The target was isoform 2 of BTB/POZ domain-containing protein 19, represented by this sequence: MEPLGLVVHGKAEPFSAALRSLVNNPRYSDVCFVVGQERQEVFAHRCLLACRCNFFQRLLGTEPGPGVPSPVVLSTVPTEAFLAVLEFLYTNSVKLYRHSVLEVLTAAVEYGLEELRELCLQFVVKVLDVDLVCEALQHFWRPRRADQEVRRSRPSWLTRWP

The starting design was a 66-residue minibinder: PSELRKKLEKGDRKFLVDAYIILEMMVQRATDSEYERLLRALEQPDDYAEIKEDIKRMWRERKARQ

Predicted structure:
Amino acid sequence: MEPLGLVVHGKAEPFSAALRSLVNNPRYSDVCFVVGQERQEVFAHRCLLACRCNFFQRLLGTEPGPGVPSPVVLSTVPTEAFLAVLEFLYTNSVKLYRHSVLEVLTAAVEYGLEELRELCLQFVVKVLDVDLVCEALQHFWRPRRADQEVRRSRPSWLTRWP
Amino acid sequence: PSELRKKLEKGDRKFLVDAYIILEMMVQRATDSEYERLLRALEQPDDYAEIKEDIKRMWRERKARQ
Repeated sequence: MEPLGLVVHGKAEPFSAALRSLVNNPRYSDVCFVVGQERQEVFAHRCLLACRCNFFQRLLGTEPGPGVPSPVVLSTVPTEAFLAVLEFLYTNSVKLYRHSVLEVLTAAVEYGLEELRELCLQFVVKVLDVDLVCEALQHFWRPRRADQEVRRSRPSWLTRWP
Repeated sequence: PSELRKKLEKGDRKFLVDAYIILEMMVQRATDSEYERLLRALEQPDDYAEIKEDIKRMWRERKARQ
């Protein structure tokens, strides 16, 4: 017979705030991403990325690089969307905005973050209008030949909705 | 649903499934004015032809239920 144990919890907000303070923070960081077409540097923490996201676990590999580490290039995601992904991975929360939600949705699908994808779709429903639908179609339904020089992010995906 | 769904399930087209979900939700809640505006915005004939036919089908099915 095992002894009885009781799970107790500290306050969620100070815990989340501490982790949020590490987003794009070079303190203790062990990986640097070069993000988007402007090649903006974003600092991150491998342990948080790998434990929360199989895409990053595979992308960052089985060992950290010794010596002089090379930045990891993520050319198809805008910085704002990538920072939103990091916020979600670090804190399990993220603030979404109409101007960037389609890019965050794209990143969520690319990185296999199903819960974030569902949260983005729920946000889209709340702010839905004809203009947003047209933006989504333009964002995701571009012919590859027609916009090779204007490629900002990869269109995203779908099968979850019955 | 079959030809568009098949295209969407091929690699590069997986991202279009979320766009299709967003579109479907719009059609289910749109006013007559919003529906007409949506169709006008999609008049470009290239990749949108199949989507336009699906929009019209979804609209007809919605109206038949009312």

The target site combined a largely helical hydrophobic surface, including L121, V125, V130 and V133, with a loop bearing the aromatic F140 and W141. Charged residues such as R117, D131 and R144 also belonged to it. The binder laid helix 2 along this surface, while helix 3 met target V130 and helix 4 met target W141. All structures and binding effects described here were computed, and experiments would be needed to confirm them.

The first mutant, R13→D in the loop before binder helix 2, was predicted to bind more tightly and became the current lead. The arginine had only grazed target W141, and the aspartate only grazed R144 and Q148. The binder shifted, however: F15 met target R144, A19 met W141 and E50 formed a salt bridge with R145, while L38 and L42 drew back from V130 and L137. Reversing a positive charge near an arginine-rich loop may have favored this arrangement.

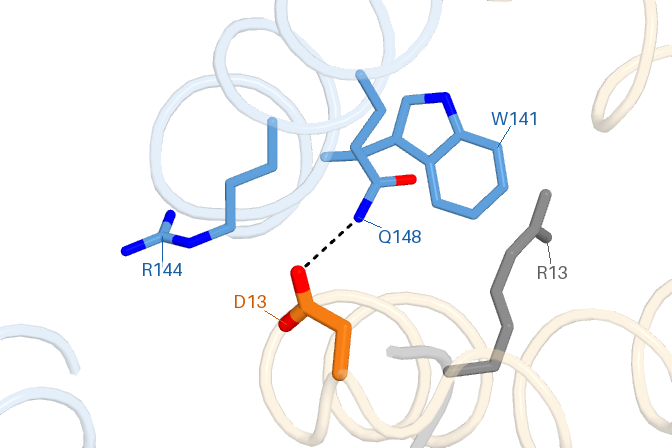
R13→D near target W141, R144 and Q148, with the old side chain gray, the new one orange and target residues blue. These views use one predicted model apiece and draw its polar contacts as dashes; the text counts only contacts that most of the models share.

R37→Y, in helix 3, left predicted affinity about the same and was not kept. Tyrosine still rested against target V130 and exchanged the salt bridge to D131 for a hydrogen bond, while binder L38 regained contact with V130. The ion pair appeared to be replaceable.

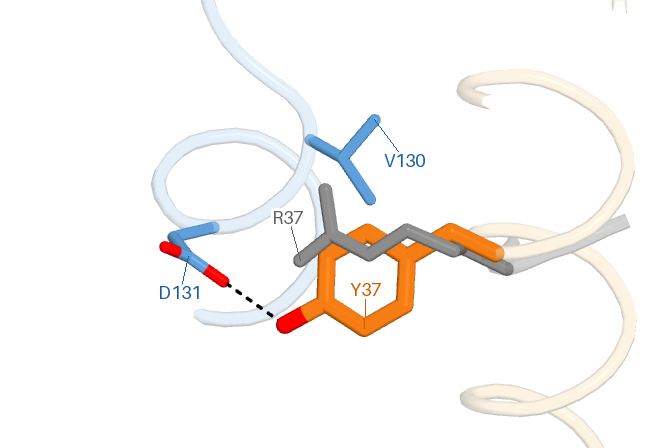
R37→Y beside target V130 and D131.

Together, L38→V in helix 3 and D47→E in helix 4 were predicted to be tolerated, without displacing the current lead. Valine settled against target V130, which leucine had only brushed. Glutamate preserved the negative charge, the salt bridge to target R142 and the backbone hydrogen bond to W141. Binder R29 lost contact with target L128, but the chemistry of the interface changed little.

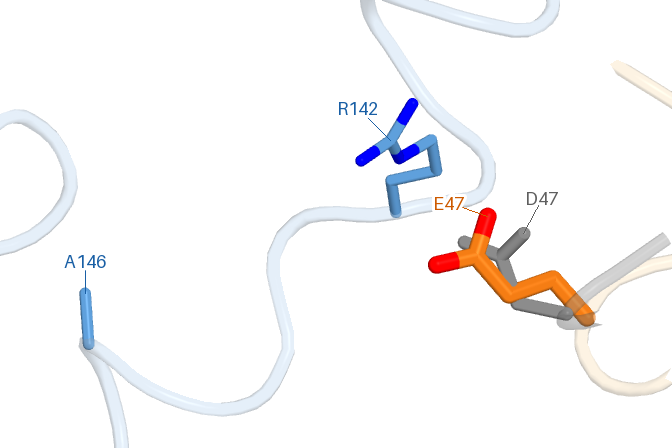
D47→E with target R142 and A146.

Predicted binding was essentially unchanged by M25→K in helix 2, so methionine stayed. Both side chains lay against target V125. Lysine carries its charge at the end of a hydrocarbon stem, which probably supplied a similar nonpolar surface.

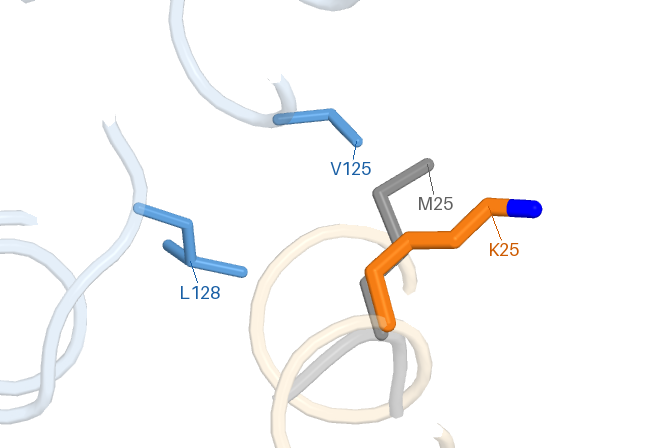
M25→K near target V125 and L128.

The helix 4 mutant combining D47→W and Y48→Q came out behind in the prediction and was set aside. Tryptophan touched target W141, but the backbone hydrogen bond to that residue and the salt bridge to R142 were gone. Glutamine held no lasting contact where tyrosine had covered L137 and W141. The binder also shifted, breaking salt bridges from its K14 and E50 to target E114 and R145. Either replacement could have contributed.

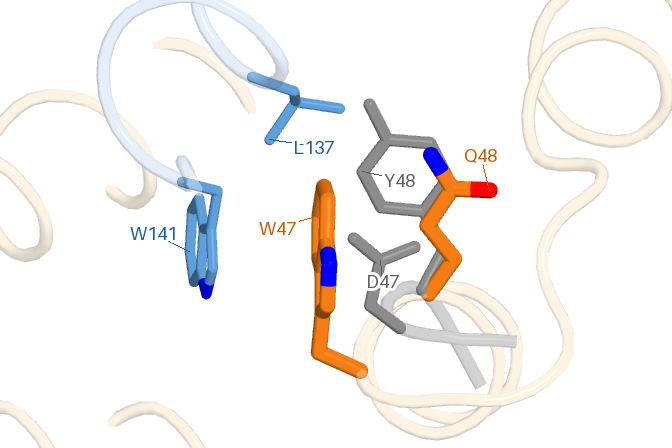
D47→W and Y48→Q with target L137 and W141, the old binder superimposed on the new pose.

With M26→V in helix 2, predicted affinity decreased sharply, and the current lead stood. Methionine had extended across target L128, D129, V130 and V133, whereas valine reached only L128 and V133. Binder I22 also lost target A136, and R29 lost its hydrogen bond to the V125 backbone. Valine is shorter and branches close to the backbone, so it may have both underfilled the site and disturbed the seating of the helix.

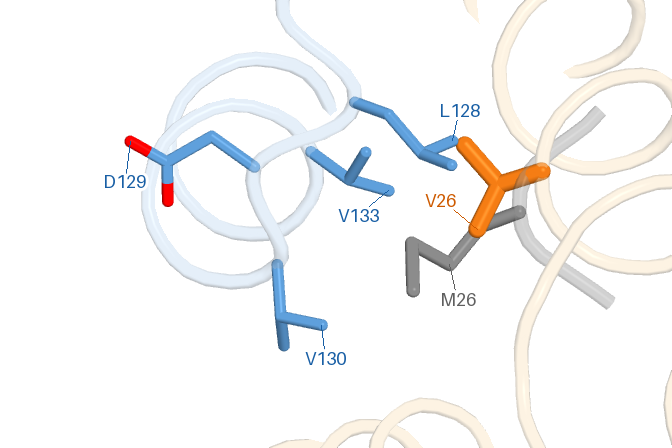
M26→V among target L128, D129, V130 and V133.

The charge reversal R37→E in helix 3 made little difference to predicted binding and was not adopted. Glutamate placed a negative charge near target D131, where a salt bridge had been, but retained contact with V130, now joined by binder L38. Since arginine, tyrosine and glutamate fared alike, their shared packing seemed more relevant than their charge.

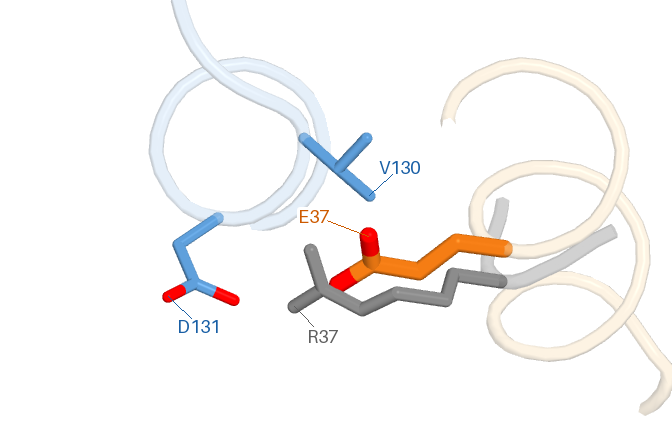
R37→E next to target V130 and D131.

L23→A in helix 2, paired with P45→N in the loop before helix 4, was predicted to be advantageous, and both joined D13 in the current lead. Leucine had skimmed target V133 and L137, alanine skimmed only V133, and neither residue at position 45 engaged the target consistently. Binder L38 gained contact with V133, while F15 left R144 and the salt bridges from D47 and E50 to target R142 and R145 disappeared. These contacts did not explain the gain, which could not be assigned to either replacement.

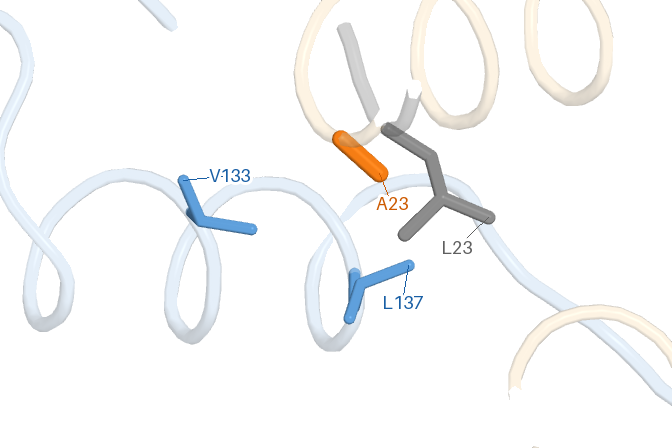
L23→A near target V133 and L137.

A mutant carrying D18→N and I22→S, both in helix 2, was predicted to bind much more weakly and was dropped. Aspartate had formed a salt bridge with target R117 and touched L121; asparagine made a hydrogen bond to R117 and touched L105. Isoleucine had nestled among target L121, V124, V133 and A136, a patch that serine scarcely reached. Losing an ion pair and putting a small polar group in a hydrophobic site were both plausible costs.

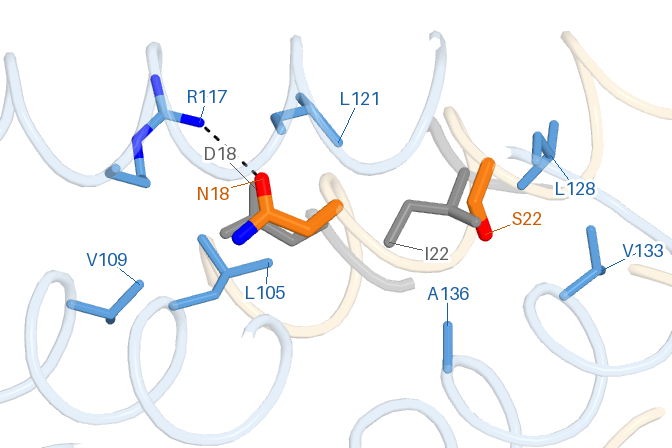
I22→S and D18→N with target L105, R117, L121, V133 and A136.

For D13→E in the loop and F15→W in helix 2, predicted binding was weaker, and neither was retained. Glutamate gained a salt bridge to target R144, where aspartate had no persistent partner. Phenylalanine, however, had spanned target T106, V109, E110 and F140, and tryptophan kept only F140. The lost packing may have outweighed the new ion pair.

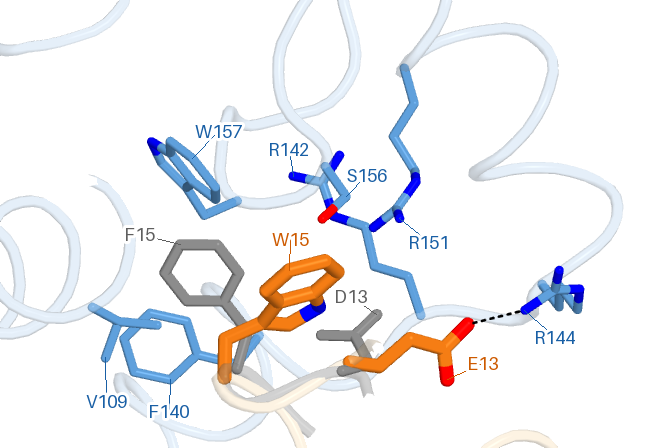
F15→W and D13→E with target V109, F140, R142 and R144.

Combining F15→P with the reversion A23→L in helix 2 was predicted to be damaging, so the current lead remained. Proline retained only target F140 from the phenylalanine site and, lacking an amide hydrogen, may also have affected the helix. Leucine again lay at the fringe of target V133 and L137, and binder L38 lost its packing against V133. The two effects could not be separated.

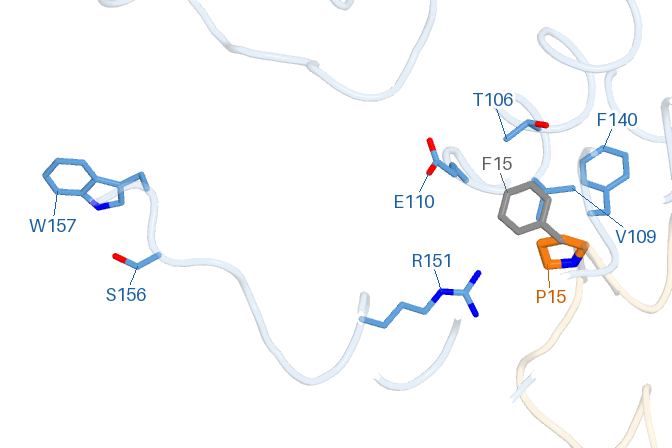
F15→P with target T106, V109, E110 and F140.

D46→P, at the start of helix 4, was neutral in the prediction and was not carried forward. Neither residue made sustained contact with the target. Proline is often accommodated in a helix's first turn, where its missing amide hydrogen matters little.

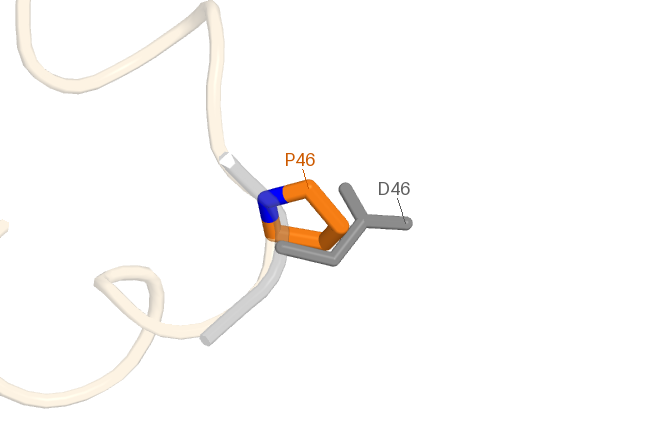
D46→P, with no target residue near enough to be drawn.

When F15→W in helix 2 accompanied Y48→V in helix 4, predicted affinity decreased and the pair was rejected. This time tryptophan kept phenylalanine's partners and added a hydrogen bond to the target T106 backbone. Valine touched target W141 but lost L137, which binder I51 picked up. Removing the tyrosine ring was a possible cause, although tryptophan was never tested alone and might have carried its own cost.

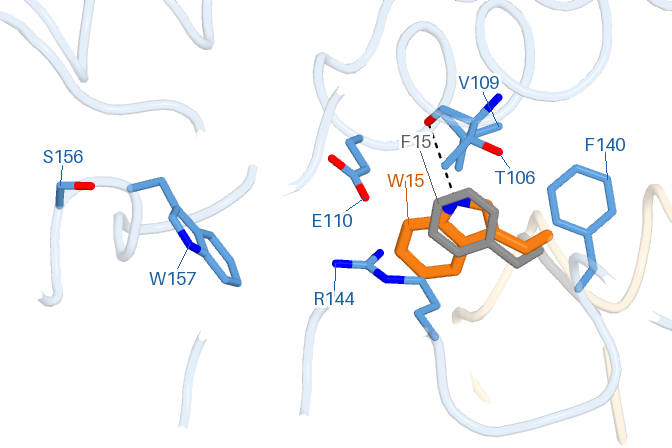
F15→W among target T106, V109, E110 and F140.

The helix 2 replacements F15→R and M26→A came out behind the current lead in the prediction and were discarded. Arginine retained only target F140 and alanine only L128, which binder R29 no longer touched. Thinner packing at both positions probably contributed. The decline was milder than with M26→V in an earlier background, which cautioned against reading position 26 by side-chain size alone.

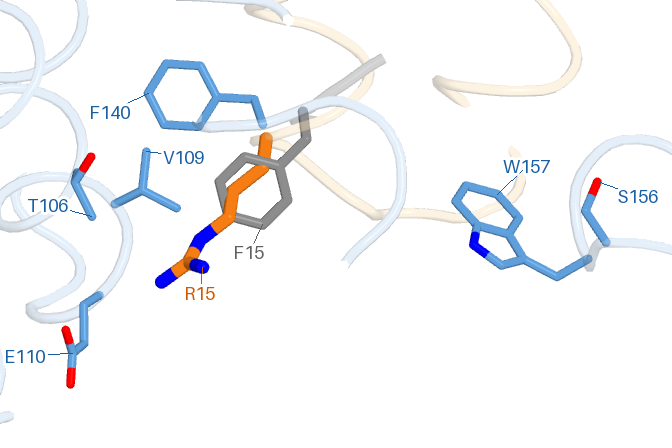
F15→R beside target T106, V109, E110 and F140.

K14→L with L16→M, also in helix 2, came out about level in the prediction and was not taken up. Leucine at position 14 maintained contact with target V109 but gave up the salt bridge to E114. Methionine kept target W141 and additionally reached R142. These changes were perhaps individually small, or offset each other.

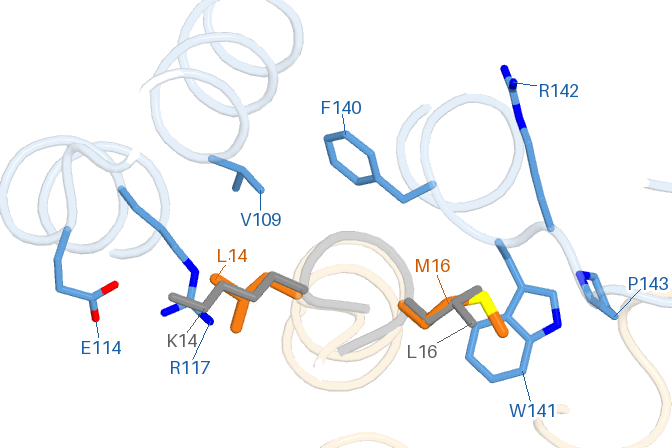
L16→M and K14→L with target V109, E114, W141 and R142.

R29→A in helix 2 and L42→V in helix 3 were together predicted to be tolerated, leaving the current lead in place. Alanine gave up arginine's hydrogen bond to the target V125 backbone and its contact with L128, while position 42 remained marginal to L137. New packing of binder M25 against target L121, and of I51 against L137, may have compensated.

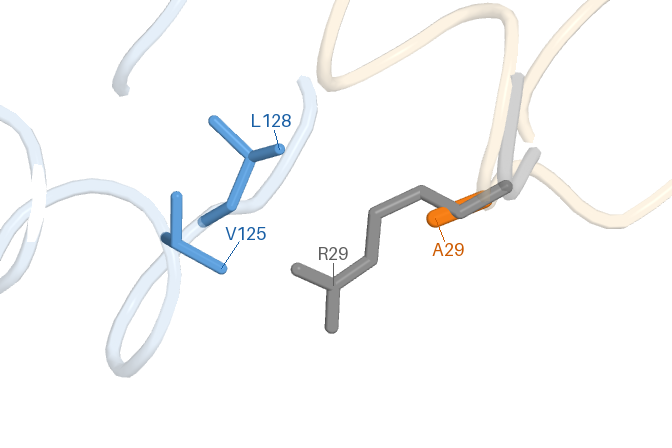
R29→A near target V125 and L128.

The best design of the series carried R13→D, L23→A and P45→N. Its predicted binding was much stronger than that of the starting design, and its interface was modelled with confidence. Its sequence was: PSELRKKLEKGDDKFLVDAYIIAEMMVQRATDSEYERLLRALEQNDDYAEIKEDIKRMWRERKARQ

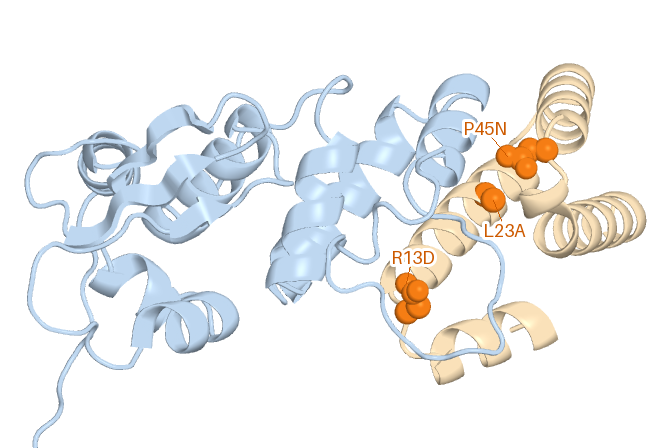
The final complex, with the target pale blue, the binder pale orange and side chains that differ from the start as orange spheres.

Against this target, the predictions favored a binder whose helix 2 presented well-fitted hydrophobic side chains. The clearest case was the long, flexible M26, lying across target L128, D129, V130 and V133. Paired replacements also supported an aromatic F15 between target V109 and F140, an aliphatic I22 among L121, V124, V133 and A136, and an acidic D18 facing R117. In binder helix 4, they supported an acidic residue at position 47 beside the target loop, together with the Y48 ring against L137 and W141.

At the margins, the predictions preferred aspartate to arginine at binder position 13, and A23 with N45 to leucine with proline. They accepted the replacements tried at positions 14, 16, 25, 29, 37, 38, 42 and 46, even where a salt bridge or hydrogen bond was lost. They argued most strongly against valine at position 26 and the combination of N18 with S22, and also went against every mutant that gave up F15 or Y48.